Designing an antibody against acyl carrier protein

How does an antibody grip a surface where acidic side chains crowd around a hydrophobic pocket? Carboxylates are costly to take out of water without a partner, while nonpolar side chains need a close fit. That was the problem posed by this site on acyl carrier protein.

The target sequence was: MSAAEIKDKVYDIIVSKMGVNKDQIKPESKFADDLGADSLDTVELIMELENEFGVQIPDEDAEKIGTVQQAIDYIVNKKVS

The starting antibody Fv was: VH: QVQLVQSGAEVKKPGASVKVSCKASGYTFTDSKIHWVRQAPGQGLEWMGRIEAKNGVTKYAPRLQDRVTMTRDTSTSTVYMELSSLRSEDTAVYYCARGLIGRSSSMDVWGQGTTVTVSS VL: DVVMTQSPLSLPVTLGQPASISCKSSQSFKGLGIESSVNWFQQRPGQSPRRLIYKDSNRASGVPDRFSGSGSGTDFTLKISRVEAEDVGVYYCMQLQPSQATFGQGTRLEIK

Co-folded model of the target and the binder:
């Protein structure tokens, strides 16, 4: 799966789980400040990312992810290895 | 002036359903998430769930998820909460409360409350 | 399940004296740039709840500066530096957690 395919699927998951339009999402978008996510949103989003890409995102790694691009980069790194 | 105005008091029998409305005004409705919180007589606050005004995505309290449904109508800036299979312990005041997207999703504006009484 | 525990549950206070309410969360959460935090609400007799404090220590608009919030992680405190008659009511802490929002049991503040 290419980085572009991962990006597209991540954007689709964010639209589905967070109630934003796809055109509101940019790589630099912060889940909290720019997309309006709160604690209730994060579990659903993390679980869906794990399920879609077959990866695990432990709490310590989730703490380091704050932007959409960081989420994409995390998944790309997990898939490449 | 930001307001959440709720529908009037309801009296229901056990086993029935109730649908409470919450109409938003004074701001862009689709910028918000709407929470529902209830309070039984003499008791504390219990969160029931939340709906995204823009796309209708919901999250329900696990204890209520099989009985609660939340919907919205963007053309009237209104959210609805429906609770089915009513029991006497569902007697409470039901509040809607706003959380803005792009800020803390805390409940910064509250509706006036809707009293729902379940009795035989 | 997350539990929010308030103490005391009943708080009689002499006018003009300080008051302090504790709230303890059974869990904390950080992820995706989001951190669990405490919100404090006041409910005066016969009224809807009113937000006092958000994100642990920020006063909501129109809230007098005699109200302050502090704490982090799982331990949080609401303080009223000098209680006034209008402060009578029930105070709730709340966190948004991954599975649900959770309120404390409430602390009833009364003038003795």
């Amino acid at each position: 799966m290419s980085a572009a395919e991962i990006k597209d699927k991540v954007y689709d998951i964010i639209v589905s789980k967070m109630g934003v339009n796809k055109d509101q999402i940019k790589p630099e978008s912060k889940f909290a400040d720019d997309l309006g996510a709160d604690s209730l949103d994060t579990v659903e989003l993390i679980m869906e990312l794990e399920n879609e890409f077959g990866v695990q995102i432990p709490d310590e790694d989730a703490e380091k992810i704050g932007t959409v691009q960081q989420a994409i980069d995390y998944i790309v790194n997990k898939k490449v290895s | 002036q930001v307001q959440l105005v709720q529908s009037g008091a309801e009296v229901k029998k056990p086993g029935a359903s109730v649908k409470v409305s919450c109409k938003a005004s004074g701001y862009t409705f689709t910028d918000s998430k709407i929470h529902w919180v209830r309070q039984a007589p003499g008791q504390g606050l219990e969160w029931m769930g939340r709906i995204e005004a823009k796309n209708g995505v919901t999250k329900y309290a696990p204890r209520l998820q099989d009985r609660v449904t939340m919907t919205r109508d963007t053309s009237t800036s209104t959210v609805y909460m429906e609770l089915s299979s009513l029991r006497s312990e569902d007697t409470a005041v039901y509040y809607c409360a706003r959380g803005l997207i792009g800020r803390s999703s805390s409940m910064d504006v509250w509706g006036q409350g809707t009293t729902v009484t379940v009795s035989s | 399940d997350v539990v929010m525990t308030q103490s005391p549950l009943s708080l009689p206070v002499t006018l003009g004296q300080p008051a302090s309410i504790s709230c303890k969360s059974s869990q904390s959460f950080k992820g995706l740039g989001i951190e669990s935090s405490v919100n404090w609400f006041q409910q005066r007799p016969g009224q809807s709840p009113r937000r006092l404090i958000y994100k642990d220590s920020n006063r909501a608009s129109g809230v007098p500066d005699r109200f302050s919030g502090s704490g982090s992680g799982t331990d949080f405190t609401l303080k009223i530096s000098r209680v006034e008659a209008e402060d009578v009511g029930v105070y709730y802490c709340m966190q948004l957690q991954p599975s649900q929002a959770t309120f404390g049991q409430g602390t009833r503040l009364e003038i003795k």

All structures and shifts in binding were computed, not measured. Residues are numbered sequentially along each chain, not by an antibody convention.

In the starting model, heavy-chain Lys33 and Arg50 formed salt bridges with target Asp38 and Asp41, while the light chain's first binding loop, CDR-L1, reached into the pocket.

Trial 1. Light-chain G33M replaced a CDR-L1 glycine whose backbone hydrogen-bonded to that of target Ile65. Following this change, predicted binding was greatly impaired. The variant could not be placed reliably, but the close approach of the two backbones may have left no room for a long side chain.

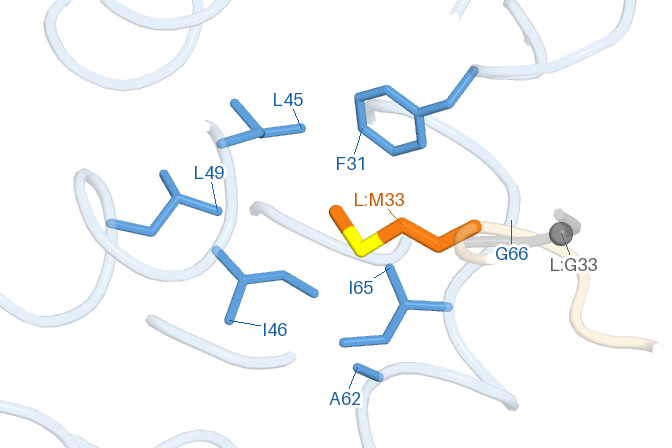
Light-chain G33M near target Ala62, Ile65 and Gly66, with the old side chain in gray, the new in orange and target residues in blue. Throughout, dashed lines are the polar contacts of just the one model drawn; the text counts only contacts that most of the models share.

Trial 2. Next door, light-chain L32I altered a leucine that nestled among target Phe31, Thr42, Leu45, Ile46 and Ile65 and made backbone hydrogen bonds with Ala62 and Ile65. Relative to the best design so far, still the starting one, modelled binding deteriorated sharply. No dependable structure emerged. Since isoleucine is leucine's isomer, shape probably mattered, beyond hydrophobicity alone.

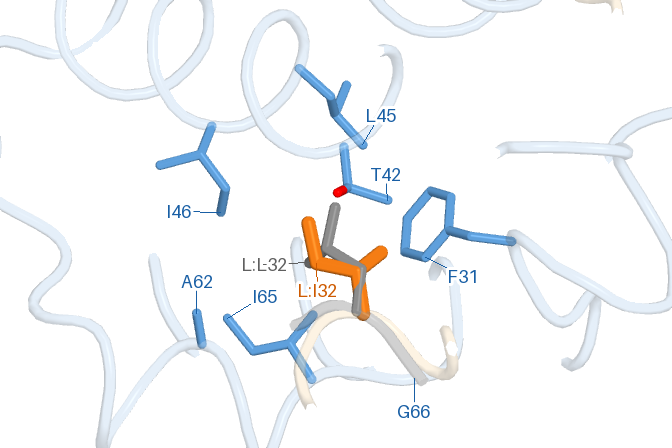
Light-chain L32I among target Phe31, Leu45, Ile46 and Ile65.

Trial 3. Heavy-chain K59L, in CDR-H2, replaced a lysine that lay against target Leu40 and paired with Glu44. The variant was predicted to lower affinity. Its contacts were uncertain, but leucine cannot form that salt bridge, which may explain the loss.

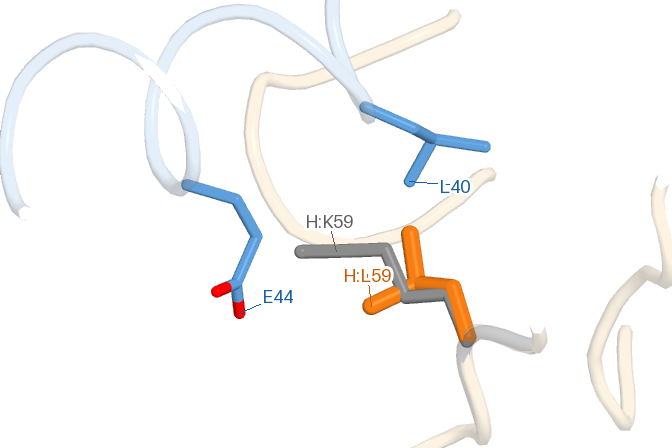
Heavy-chain K59L, overlaid on the earlier pose beside target Leu40 and Glu44.

Trial 4. Heavy-chain S105H changed a CDR-H3 serine that touched and hydrogen-bonded to target Asp38. With histidine there, the complex showed weaker computed binding. The model settled on no clear arrangement; perhaps the ring could not reproduce the small hydroxyl's bond.

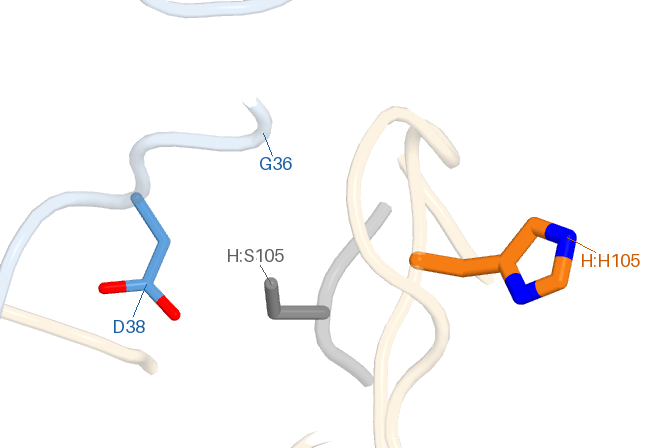
Heavy-chain S105H, overlaid on the earlier pose near target Gly36 and Asp38.

Trial 5. Light-chain L32F put an aromatic ring in place of the leucine lodged between target Phe31, Leu45 and Ile46. Against the best design so far, predicted binding deteriorated. The geometry remained doubtful, though a larger, flat side chain plausibly fitted the pocket less well.

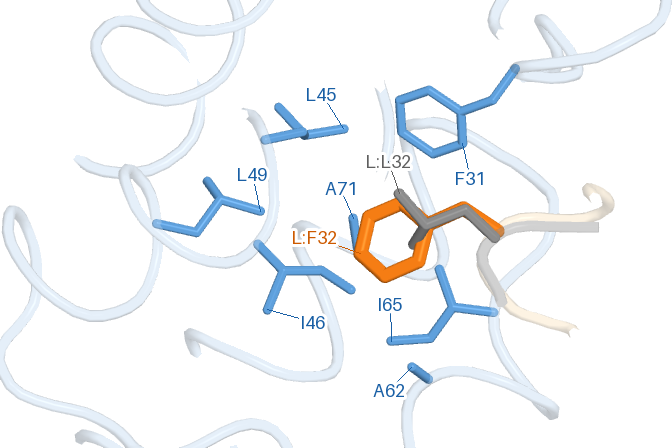
Light-chain L32F among target Phe31, Leu45, Ile46 and Leu49.

Trial 6. Light-chain L96E, in CDR-L3, replaced a leucine that rested on target Asp38 and hydrogen-bonded through its backbone to Ser39. The variant was predicted to roughly preserve affinity and was not kept. The antibody sat differently, with its new glutamate against target Val43 and Met47 and near the like charge of Glu44. The tie therefore said little about whether an acid suited the original position.

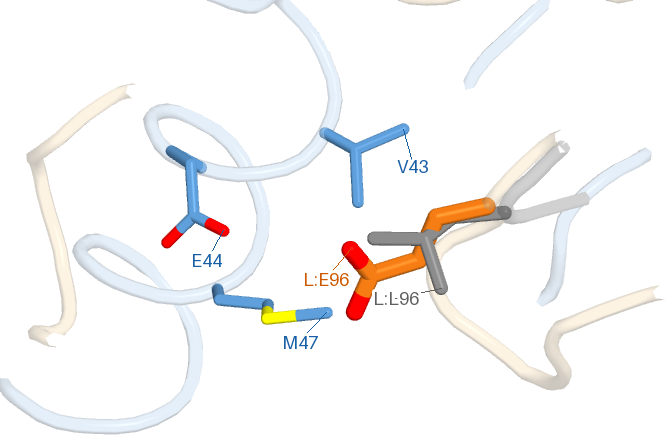
Light-chain L96E near target Val43, Glu44 and Met47, with the old binder overlaid on the new pose.

Trial 7. Light-chain L32T exchanged the pocket leucine, with its contacts from target Phe31 to Ile65, for a small polar residue. After this change, modelled binding fell steeply. There was no trustworthy pose, but threonine would probably underfill the pocket and bring a hydroxyl into nonpolar surroundings.

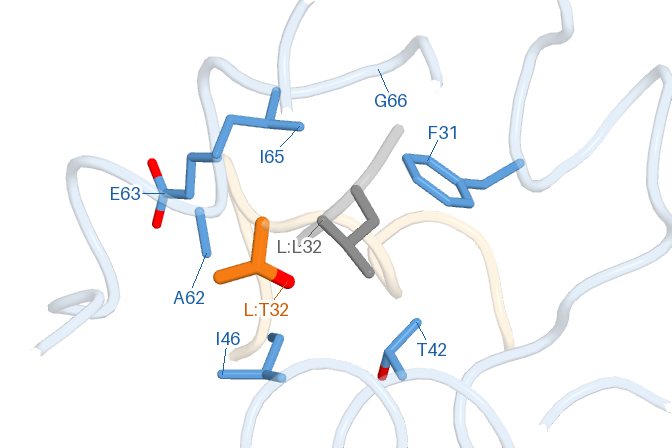
Light-chain L32T, overlaid on the earlier pose among target Phe31, Thr42, Ile46 and Ile65.

Trial 8. Light-chain L32V shortened the same pocket leucine while keeping it nonpolar. Compared with the best design so far, computed binding was far weaker, again without a reliable structure. So polarity alone seemed unlikely to explain threonine's result. Valine, threonine and isoleucine all branch at the beta carbon, and all fared worse than phenylalanine, suggesting that bulk beside the hydrogen-bonded backbone was especially costly.

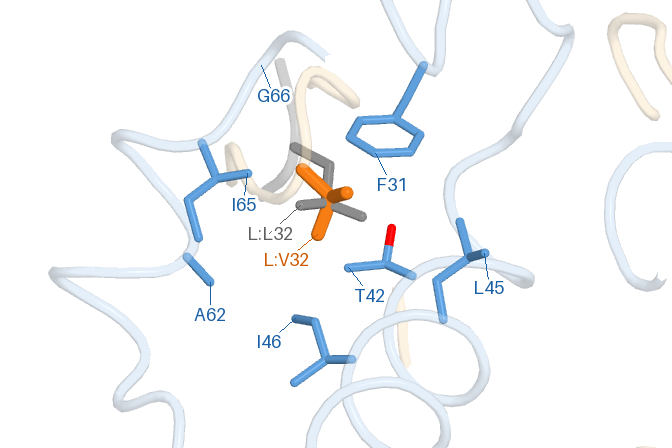
Light-chain L32V among target Phe31, Leu45, Ala62 and Ile65.

Trial 9. Heavy-chain E52H replaced a CDR-H2 glutamate lying near another negative charge, target Asp41. The variant was predicted to enhance affinity and became the best design so far. Histidine hydrogen-bonded to target Asp41 and the backbone of Met18, and also leaned against Met18. Elsewhere, heavy-chain Lys54 gained contacts with target Gly19 and Asn21, and light-chain Lys55 paired with target Asp33. Trading repulsion for hydrogen bonds likely helped.

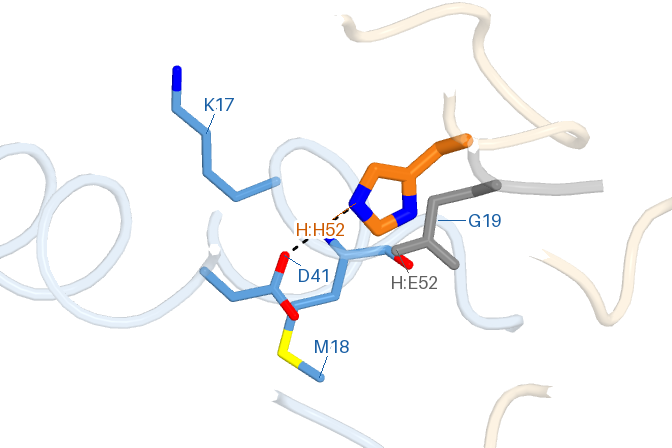
Heavy-chain E52H beside target Met18 and Asp41.

Trial 10. Heavy-chain H52I then replaced that histidine, the partner of target Met18 and Asp41. Following this change, predicted binding improved again, and isoleucine was carried forward. It kept only the packing against Met18, while heavy-chain Arg50 lost its contacts with target Asp38 and Leu40. These contacts did not explain the gain, although isoleucine, like histidine, avoided the original repulsion.

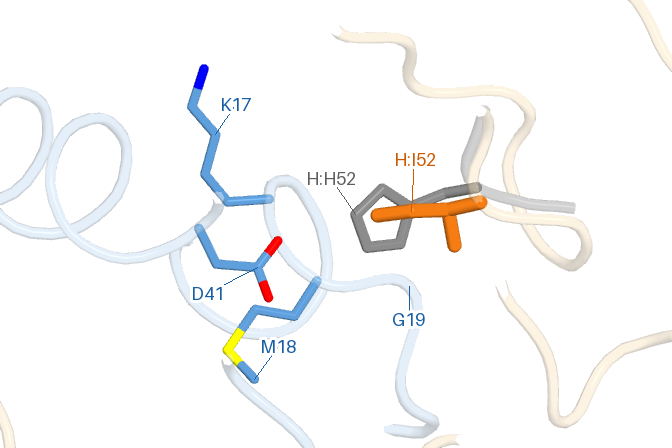
Heavy-chain H52I beside target Lys17, Met18 and Asp41.

Trial 11. Heavy-chain R50E reversed the charge of a CDR-H2 arginine still paired with target Asp41. Relative to the best design so far, modelled binding deteriorated. The glutamate lay close to that same aspartate, presumably turning attraction into repulsion.

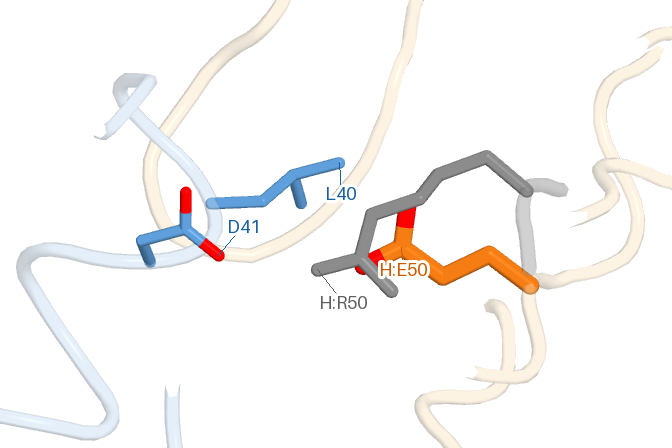
Heavy-chain R50E beside target Leu40 and Asp41.

Trial 12. Light-chain F29Y added a hydroxyl to a CDR-L1 ring resting on target Ser39 and Thr42. The variant's expected affinity was about the same, and phenylalanine stayed. Tyrosine kept only the Thr42 contact, and its hydroxyl apparently found no useful partner.

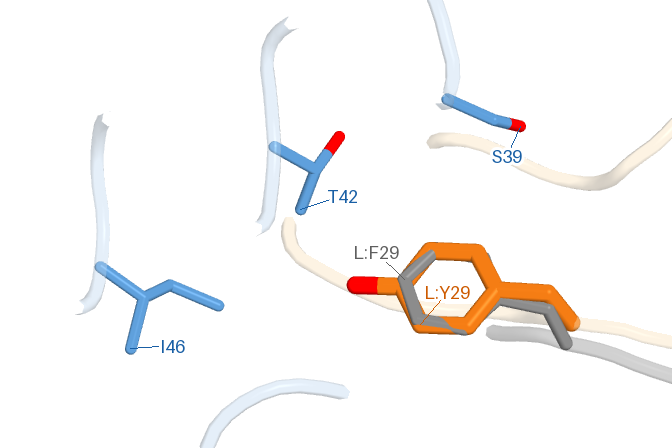
Light-chain F29Y near target Ser39, Thr42 and Ile46.

Trial 13. Light-chain G33R placed a long, charged side chain on the glycine bonded to target Ile65. With this change, the complex showed severely impaired predicted binding. The backbone hydrogen bond disappeared, and arginine merely grazed target Ala62. Together with the methionine result, this suggested that the loop needed glycine's small size or conformational freedom.

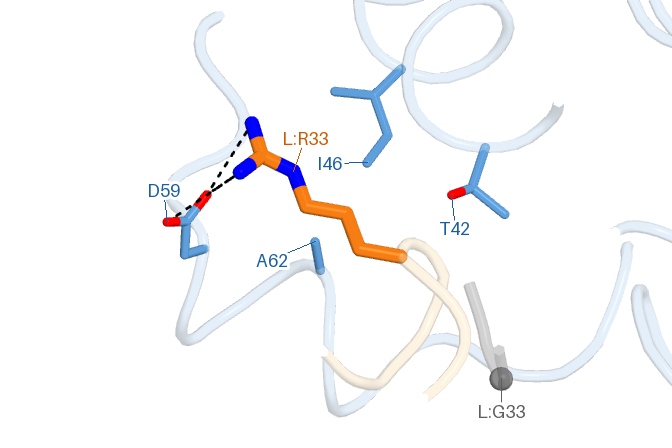
Light-chain G33R near target Asp59 and Ala62, with the old binder overlaid on the new pose.

Trial 14. Heavy-chain I52K came together with light-chain G31L/V38A/D56N. The isoleucine had touched target Met18, and the CDR-L1 glycine had only brushed target Thr42, Ala62 and Glu63; the other two had no consistent target contact. Against the best design so far, computed binding improved, and all four changes were kept. Heavy-chain Lys52 formed a salt bridge with target Asp41 and a hydrogen bond to the backbone of Lys17. Light-chain Leu31 lay against target Thr42 and Asp59, while light-chain Ala38 and Asn56 made no lasting contact. Heavy-chain Arg50 regained target Leu40, and light-chain Phe29 and Lys30 lost target Thr42 and Glu63, respectively. The new charge pair and packing were plausible contributors, but no single change could be credited.

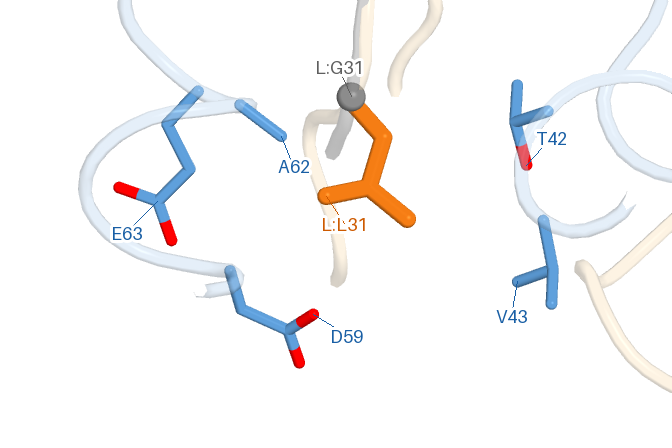
Light-chain G31L near target Thr42, Asp59, Ala62 and Glu63.

Trial 15. Light-chain L31Y replaced the new leucine lying on target Thr42 and Asp59. The variant was predicted to lower affinity greatly. Yet tyrosine retained both contacts and added a hydrogen bond to Asp59, so the contacts left the loss unexplained. Its ring may have strained the loop.

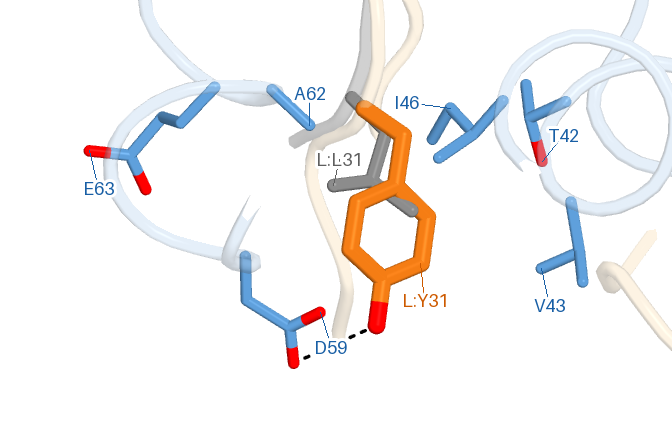
Light-chain L31Y near target Thr42, Ile46 and Asp59.

Trial 16. Heavy-chain R103Q/S105N was combined with light-chain L32F/Q100D. In CDR-H3, the arginine had skimmed target Asp33, and the serine by now had no stable contact. The leucine had occupied the pocket, and the CDR-L3 glutamine had just reached target Leu40. Following these changes, modelled binding weakened. Neither new heavy-chain residue engaged the target steadily, and light-chain Asp100 only grazed target Leu40. The phenylalanine kept the backbone bonds and reached target Leu49 and Ala62, but lost Thr42. Light-chain Gln97 gained a backbone hydrogen bond to target Ser39, while heavy-chain Arg50 left target Leu40. The decline agreed with L32F alone, though the other changes could have contributed.

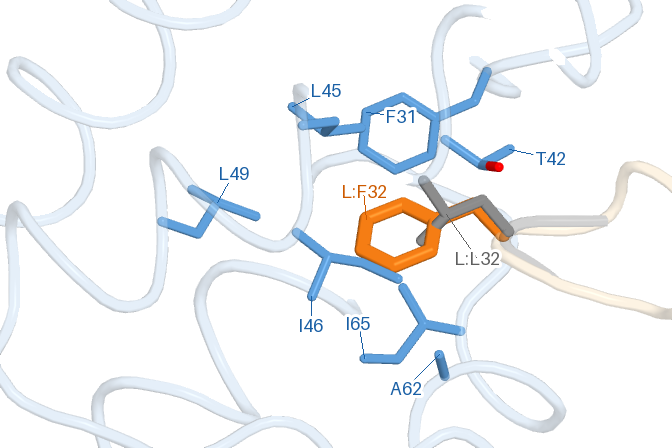
Light-chain L32F among target Phe31, Thr42, Leu49 and Ile65.

Trial 17. Heavy-chain S105M lengthened the CDR-H3 serine that no longer held target Asp38. Relative to the best design so far, predicted binding was essentially unchanged, and serine stayed. Methionine found no steady partner either, which probably explained the indifference.

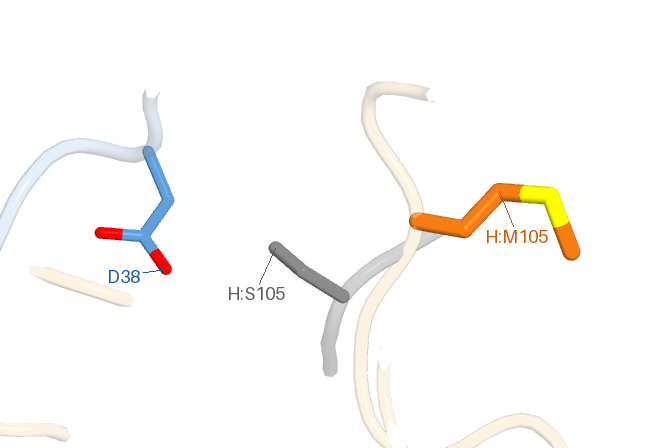
Heavy-chain S105M near target Asp38.

The best design overall came from trial 14 and differed from the start by heavy-chain E52K and light-chain G31L/V38A/D56N. It was predicted to bind far better than the starting antibody, with moderate confidence in the modelled interface.

Its sequence was: VH: QVQLVQSGAEVKKPGASVKVSCKASGYTFTDSKIHWVRQAPGQGLEWMGRIKAKNGVTKYAPRLQDRVTMTRDTSTSTVYMELSSLRSEDTAVYYCARGLIGRSSSMDVWGQGTTVTVSS VL: DVVMTQSPLSLPVTLGQPASISCKSSQSFKLLGIESSANWFQQRPGQSPRRLIYKNSNRASGVPDRFSGSGSGTDFTLKISRVEAEDVGVYYCMQLQPSQATFGQGTRLEIK

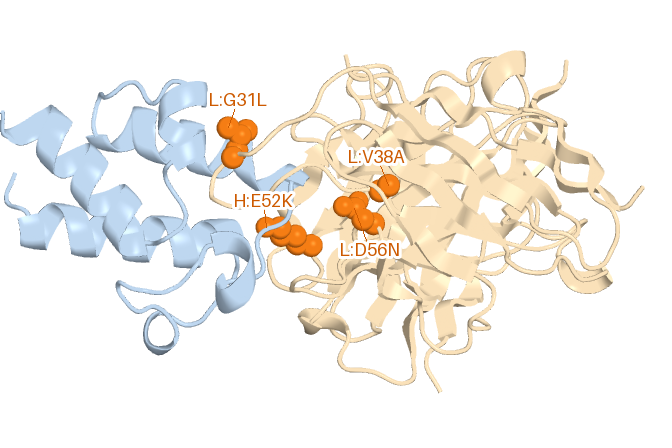
The final complex, with the target in pale blue, the binder in pale orange and side chains that differ from the start as orange spheres.

So what did this target want? At the pocket, the predictions favored light-chain Leu32 followed by Gly33, combining a fitted hydrophobic side chain with backbone hydrogen bonds. They disfavored phenylalanine and especially beta-branched residues at 32, long side chains at 33, and tyrosine in place of leucine at 31. Light-chain position 29 accepted either phenylalanine or tyrosine.

Around target Asp38, Asp41 and Glu44, the predictions favored retaining heavy-chain Arg50 and Lys59, with the untested heavy-chain Lys33 also supplying positive charge. At heavy-chain 52, histidine, isoleucine and lysine each appeared in a design with better predicted binding, lysine only alongside other changes. The simplest lesson there was to keep acidic side chains out of heavy-chain positions 50 and 52.